Client: A tryptophan on one of the target's helices stands out at this site. The target is DNA polymerase III subunit chi from Malikia, and the design is a 65-residue minibinder.

Target sequence: MSLQPEVAFHFNVPDPLRYLLRLLRKVRQAGMSALVCVPPDLAHELDQALWTFAPEDFMAHARWDADDAVRAHSPILIADQAVAWPGAEVLVNVLPLPELPPAYAGYRKVVEIVGLDQPGRDAARLRWRAYTAQGHGIKRHDAAAAA

Starting design: MKKVTLKELLELIKKMKKTFKKEDGKSKFLKTIIYQFENHFEMIKNYPGNPKLYKAFYDFLMEFL

The two are predicted to dock like this:
Amino acid sequence: MSLQPEVAFHFNVPDPLRYLLRLLRKVRQAGMSALVCVPPDLAHELDQALWTFAPEDFMAHARWDADDAVRAHSPILIADQAVAWPGAEVLVNVLPLPELPPAYAGYRKVVEIVGLDQPGRDAARLRWRAYTAQGHGIKRHDAAAAA
Amino acid sequence: MKKVTLKELLELIKKMKKTFKKEDGKSKFLKTIIYQFENHFEMIKNYPGNPKLYKAFYDFLMEFL
Repeated sequence: MSLQPEVAFHFNVPDPLRYLLRLLRKVRQAGMSALVCVPPDLAHELDQALWTFAPEDFMAHARWDADDAVRAHSPILIADQAVAWPGAEVLVNVLPLPELPPAYAGYRKVVEIVGLDQPGRDAARLRWRAYTAQGHGIKRHDAAAAA
Repeated sequence: MKKVTLKELLELIKKMKKTFKKEDGKSKFLKTIIYQFENHFEMIKNYPGNPKLYKAFYDFLMEFL
């Protein structure tokens, strides 16, 4: 079995919360499940905003600390730390860590979200280098150009 | 069904709770989603878009019947 995720970097993202909401809506409209790894404050904001961002789509979600059974059925999982969930199809990473996400190769897609802050950009540069060293082609999306 | 009132949504929730099984993962998931709705209810009832949310949640739950 050949398992090679599509890796995409979305950089220059000025408002990670709004960007995540739009991205997750598209992921769900495509019928895919997602694990979203974000800093704790952003995890809280995302959890709240998913109720009201696109009410007609009803974006069901759960926190990572839920029971395994809840996680297995949840189309969107929100984690505030680097975790792996083989039940998800898409990994969306916002954590500003220098290391590649755990078990990243097991997802169909890996989406890296990089804001404007320098520490996050520095960590993302290290992750970019690591993906390239593993032989991945990386898609680039400049969020400032789309804004 | 074009519109769903809060009363109709709550009646569906009550009906579904009667079908939940302790050891069933789908039941555990639905309980969690309903609990989240109940915990956010003050925000939701004051949200101008709540009629769309009530309908969407109703339709979501109906997929599990």

Consultant: That tryptophan is target W51, near a loop carrying P55 and F58. The binder faces them with its second and third helices. Every structure and outcome here is a computer prediction, with nothing measured.

Client: What does I33Q do? Binder I33, in the second helix, rests against target F58.

Consultant: The mutant is a far poorer predicted binder, and no reliable pose emerges. Losing a greasy contact with the ring may matter in this sequence context.

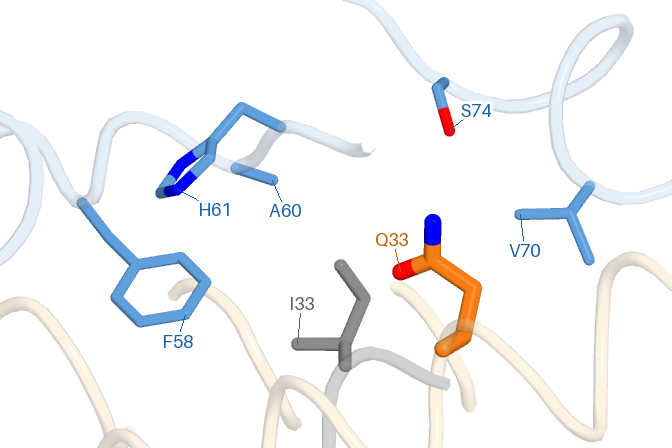
I33Q overlaid on the earlier pose near target F58, A60 and H61, with the old side chain gray, the new one orange and target residues blue. Here and below, any dashes link polar atoms that lie close in one sampled model; some don't hold up in repeat predictions, and the text doesn't count them.

Client: And K26R, F29V and I44V? In that helix, K26 grazes target H73, F29 lies against target V70, H73, S74 and P75, and I44 meets target W51.

Consultant: Together they give a much poorer predicted binder, with no trustworthy placement. The smaller valines may leave gaps, but the substitutions cannot be separated.

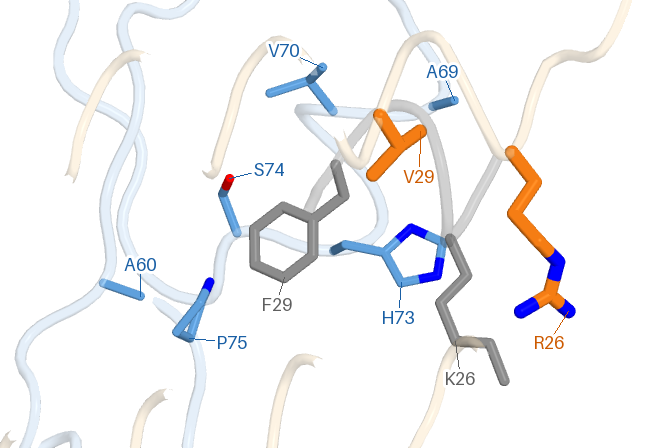
F29V and K26R near target V70, H73, S74 and P75.

Client: What about A56L, in the third helix, where the alanine touches target E56?

Consultant: It is a far poorer predicted binder and cannot be placed with confidence. A branched leucine is probably too bulky so near the target's loop.

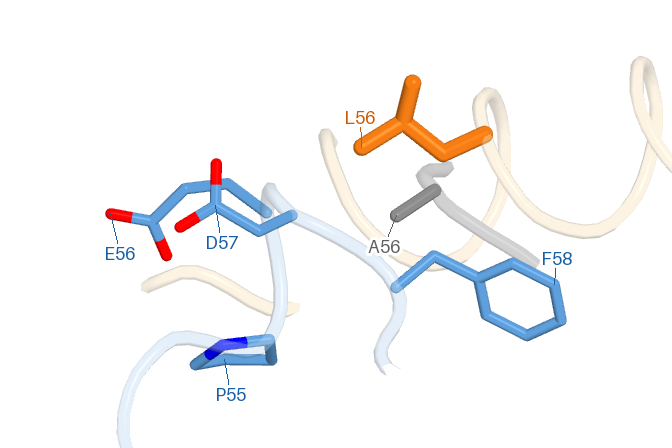
A56L beside target P55, E56, D57 and F58.

Client: How do H40N and L53P fare? H40 contacts target Q48 and W51, while L53 contacts target W51, P55 and F58.

Consultant: This is a poorer predicted binder. Both new residues only skim the target, and the hydrogen bonds from binder Q36 and Y47 to its backbone disappear. Proline may disturb the third helix, though its effect is not isolated.

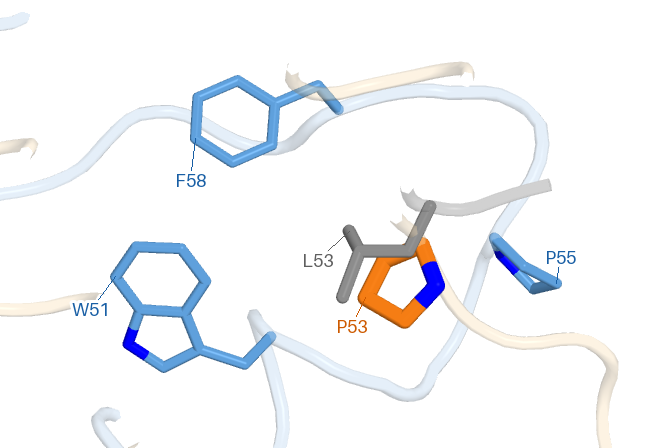
L53P with target W51, P55 and F58.

Client: Consider F29S, Y47W and F57V. F29 covers the patch around target H73, and F57 meets target F58. Y47, in the binder's loop, touches target T52 and P55 and hydrogen-bonds to the T52 backbone.

Consultant: The result is a much poorer predicted binder without a dependable pose. Removing two phenylalanine rings plausibly costs packing, and the tryptophan may contribute too.

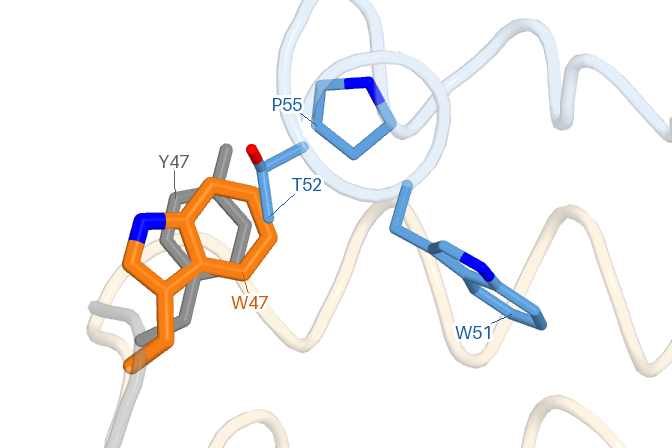
Y47W overlaid on the earlier pose, with target W51, T52 and P55.

Client: What of K28R with F60L? K28 brushes target D67, A69 and V70, and F60 sits against target F58 and A60.

Consultant: They make a far poorer predicted binder, with uncertain placement. Arginine keeps the charge, so suspicion falls more on the lost ring.

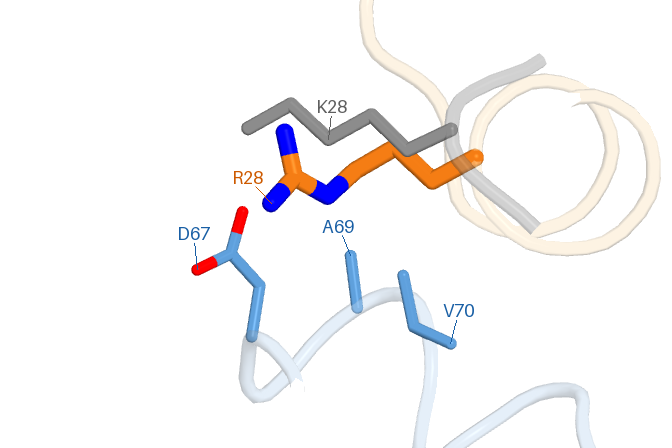
K28R overlaid on the earlier pose, with target D67, A69 and V70.

Client: And Q36E, F57Q and F60Y? Q36 touches target W51 and hydrogen-bonds to the target H61 backbone. Both phenylalanines meet target F58.

Consultant: No convincing complex forms for this far poorer predicted binder. Glutamate lacks glutamine's hydrogen-bond donor, and the other substitutions bring polar groups to a greasy patch. Any could be responsible.

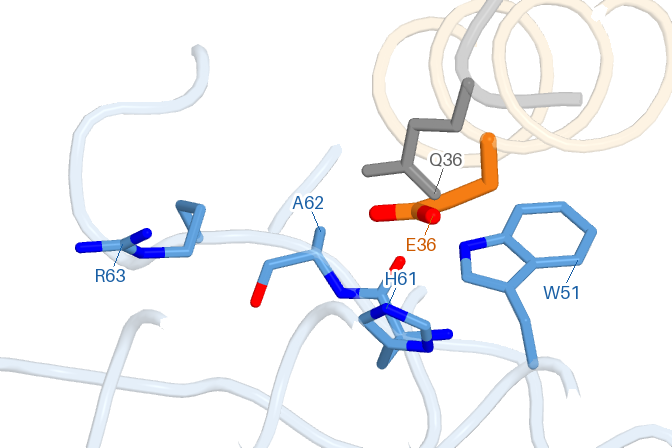
Q36E overlaid on the earlier pose, with target W51, H61, A62 and R63.

Client: Suppose Y47H, at the contact with target T52 and P55, joins F57Y, at target F58?

Consultant: That yields a much poorer predicted binder, lacking a credible pose. Both positions stay aromatic, so a ring alone seems insufficient at one or both.

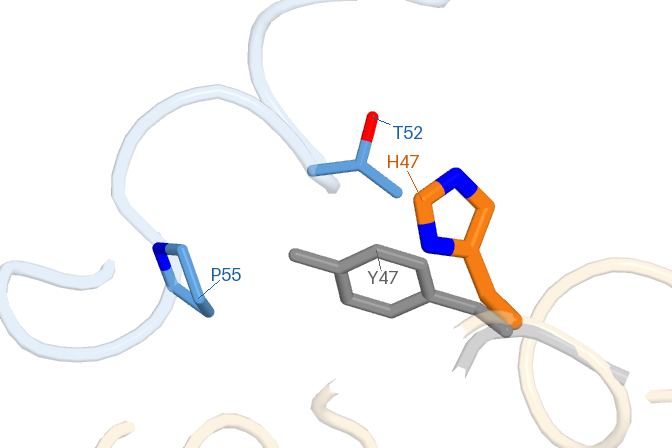
Y47H overlaid on the earlier pose, with target T52 and P55.

Client: How about Y47L and F60W, replacing the residues against target T52 and P55, and target F58 and A60?

Consultant: This mutant is a far poorer predicted binder, and its position is unresolved. Leucine cannot make tyrosine's hydrogen bond, and tryptophan may crowd the target. Neither is tested alone.

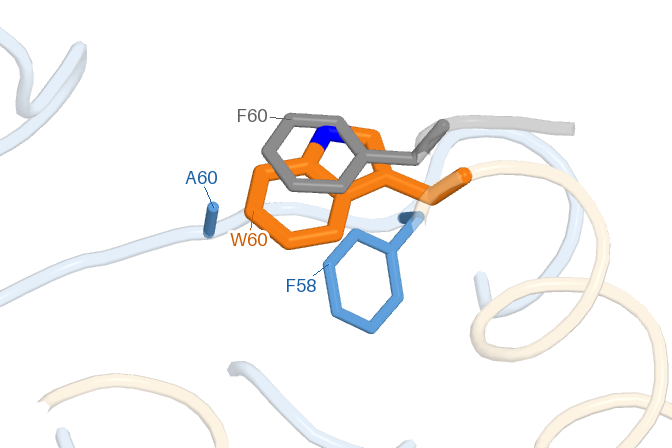
F60W with target F58 and A60.

Client: What happens with G25A and F57H? G25 lies just within reach of target A69 and H73, and F57 packs against target F58.

Consultant: A much poorer predicted binder results, with no reliable pose. Histidine may be too polar there, or the added methyl may lack room.

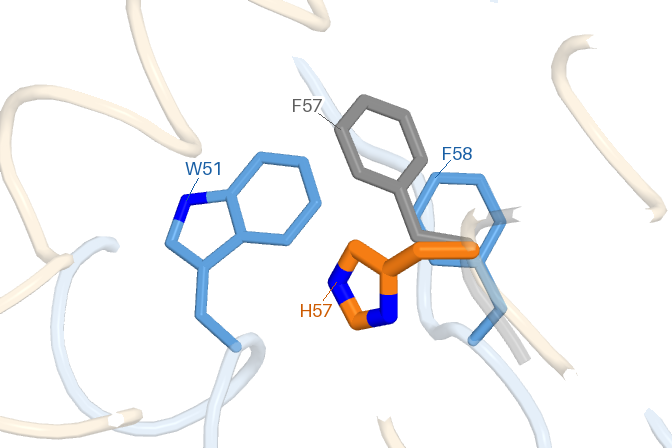
F57H with target W51 and F58.

Client: And K26I, I33Q and H40N together? K26 grazes target H73, I33 meets target F58, and H40 contacts target Q48 and W51.

Consultant: This is a better predicted binder and becomes the working design. I26 settles against target H73, while Q33 touches target A60 and hydrogen-bonds to the target H61 backbone. N40 makes only glancing contact. Since I33Q alone does so badly, its effect evidently depends on its companions. The new packing and hydrogen bond may both help.

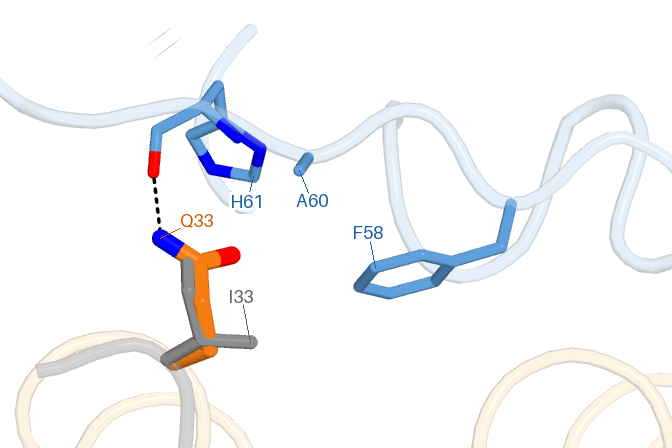
I33Q with target F58, A60 and H61.

Client: What does T32Y do? The threonine, in the second helix, touches target V70.

Consultant: It gives a better predicted binder and is carried forward. Y32 spreads across target A62, A66 and V70 and hydrogen-bonds to the target R63 backbone. Its long ring and hydroxyl apparently reach surface that threonine cannot, outweighing the loss of binder Q36's hydrogen bond to target H61.

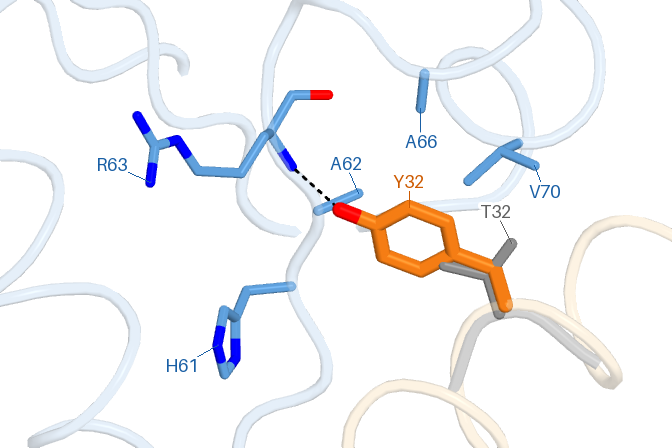
T32Y with target H61, A62, R63, A66 and V70.

Client: What about I26P and A56S, at the contacts with target H73 and E56 respectively?

Consultant: As a predicted binder it is about equal, so the working design stays. P26 still meets target H73. S56 keeps target E56, adds target F58 and hydrogen-bonds to the target P55 backbone. A gain from serine could be offset by proline in a helix, but that is conjecture.

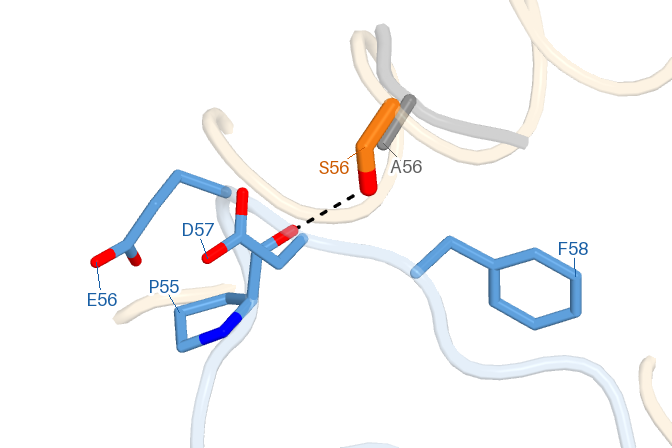
A56S with target P55, E56, D57 and F58.

Client: Take Y32H, K52R and F57L. Y32 spans target A62, A66 and V70 and bonds to target R63. Binder K52 meets target P55, and F57 meets target F58.

Consultant: The combination is a poorer predicted binder. R52 and L57 keep those partners, but H32 retains only target V70. The shorter ring's lost reach is a likely cause, though not an isolated one.

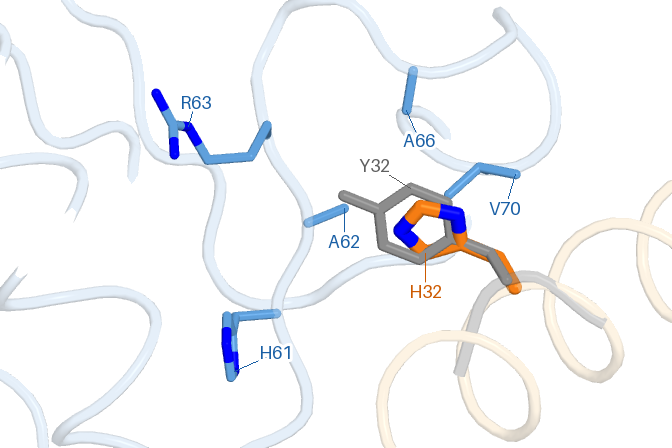
Y32H with target H61, A62, R63, A66 and V70.

Client: And K28W, Y47Q and F60V? K28 now touches target A69, Y47 holds target T52 and P55, and F60 meets target F58 and A60.

Consultant: Here too we get a poorer predicted binder. W28 finds no new partner, Q47 keeps only packing with target T52, and V60 loses target A60. Thinner coverage of the target's loop may be the cost.

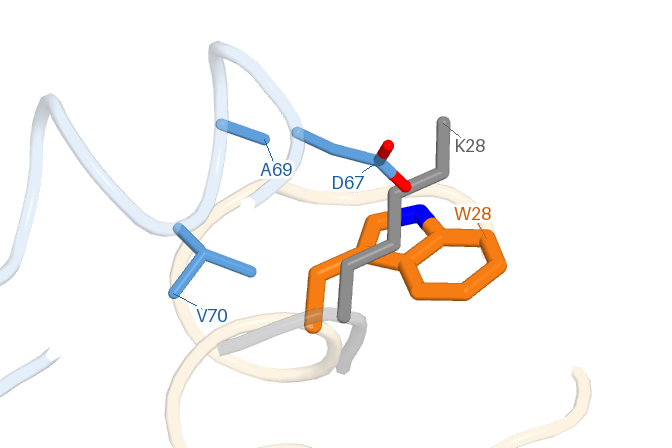
K28W with target D67, A69 and V70.

Client: How do I26Y and I44T turn out, where the isoleucines meet target H73 and W51 respectively?

Consultant: They produce a far poorer predicted binder. Y26 still touches target H73, but T44 has no stable contact, and binder Q36 and M43 also lose target W51. Smaller, more polar threonine probably weakens the packing around that ring.

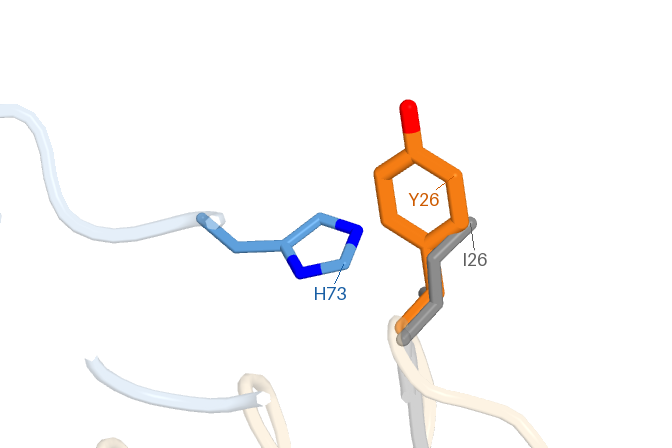
I26Y with target H73.

Client: What about N40L alone? The asparagine only skims target Q48 and W51.

Consultant: The mutant is a much poorer predicted binder. L40 does pack against target W51, but binder F37, M43 and I44 all lose it. Leucine seems to win its contact by displacing its neighbors from the ring.

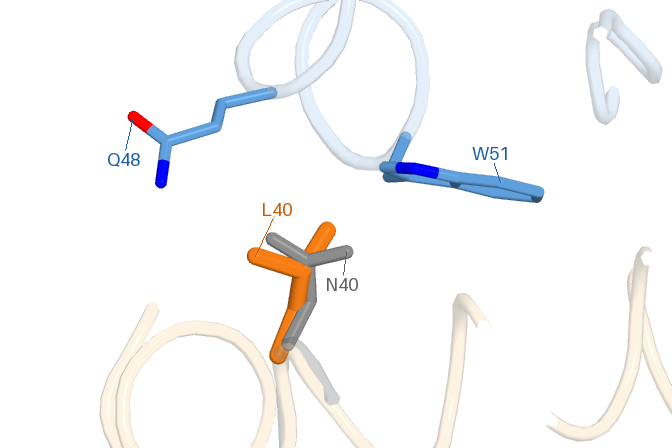
N40L with target Q48 and W51.

Client: And F37K, Y47F and L53D? F37 meets target W51, Y47 holds target T52 and P55, and L53 touches target W51 and P55.

Consultant: That makes a far poorer predicted binder. The pose shifts, none of the new residues keeps a steady contact, and binder Y32 loses its bond to target R63. Charges replacing hydrophobic groups beside the tryptophan are the likeliest explanation.

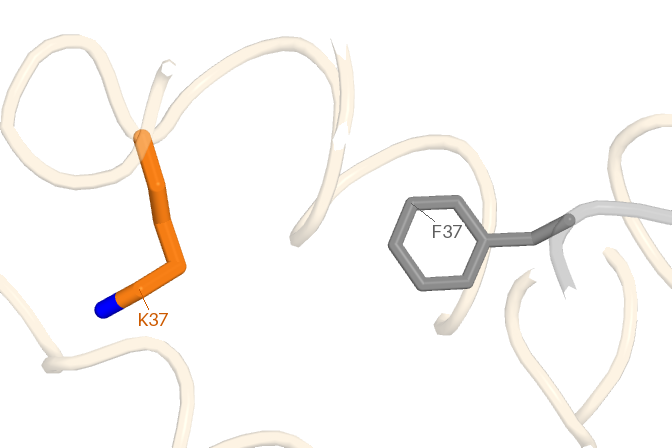
F37K, with the old binder overlaid on the new pose.

Client: What do Y47S and A56S do? Y47 touches target T52 and P55 and bonds to the T52 backbone, and A56 touches target E56.

Consultant: The pair is a better predicted binder and becomes the working design. S47 keeps only packing with target T52. S56 contacts target E56 and F58 and hydrogen-bonds to the target P55 backbone, while binder N40 and F57 gain target W51 and binder M43 loses it. Small serines may let the target's loop sit closer, but neither can take the credit alone.

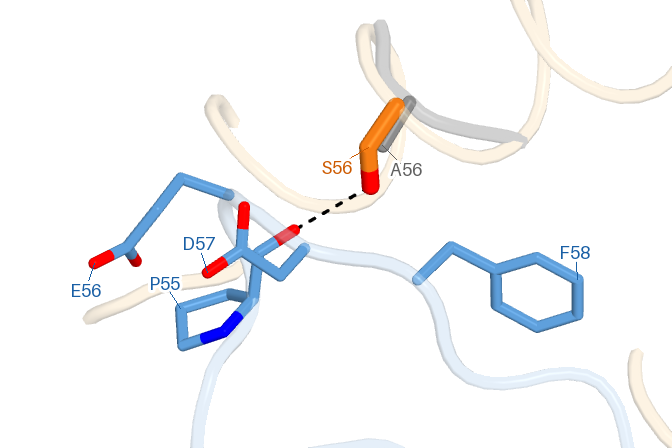
A56S beside target P55, E56, D57 and F58.

Client: Which design is best overall?

Consultant: That one, carrying K26I, T32Y, I33Q, H40N, Y47S and A56S. It is a far better predicted binder than the start, with a confidently modelled interface.

Final design: MKKVTLKELLELIKKMKKTFKKEDGISKFLKYQIYQFENNFEMIKNSPGNPKLYKSFYDFLMEFL

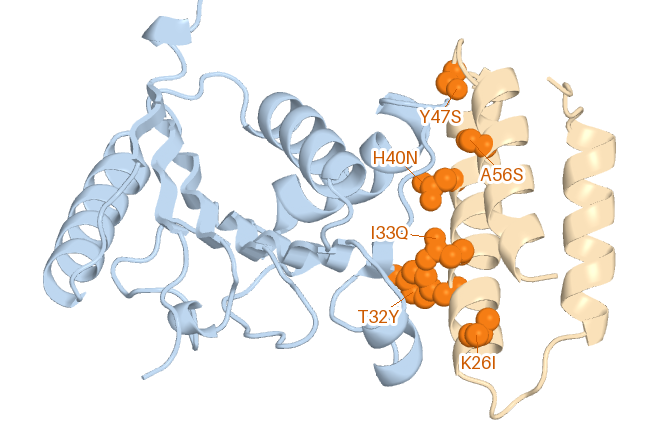
The final complex, with the target pale blue, the binder pale orange and side chains that differ from the start as orange spheres.

Client: So what does this target want from a binder?

Consultant: The predictions favor hydrophobic packing around target W51 from binder F37, I44 and L53, and phenylalanines at binder 57 and 60 against target F58. Binder F29 and I26 cover target H73. These preferences rest mostly on combined substitutions, whereas tyrosine at binder 32, reaching the target R63 backbone, helps on its own.

They also favor hydrogen bonds to the target's backbone from a small serine at 56 and from Q33, the latter only alongside I26 and N40. Position 47 can give up its ring for serine when paired with S56. They disfavor leucine at 40 or 56 and, less certainly, charges at 37 and 53, proline at 53, and smaller or more polar residues at 29, 44, 57 and 60.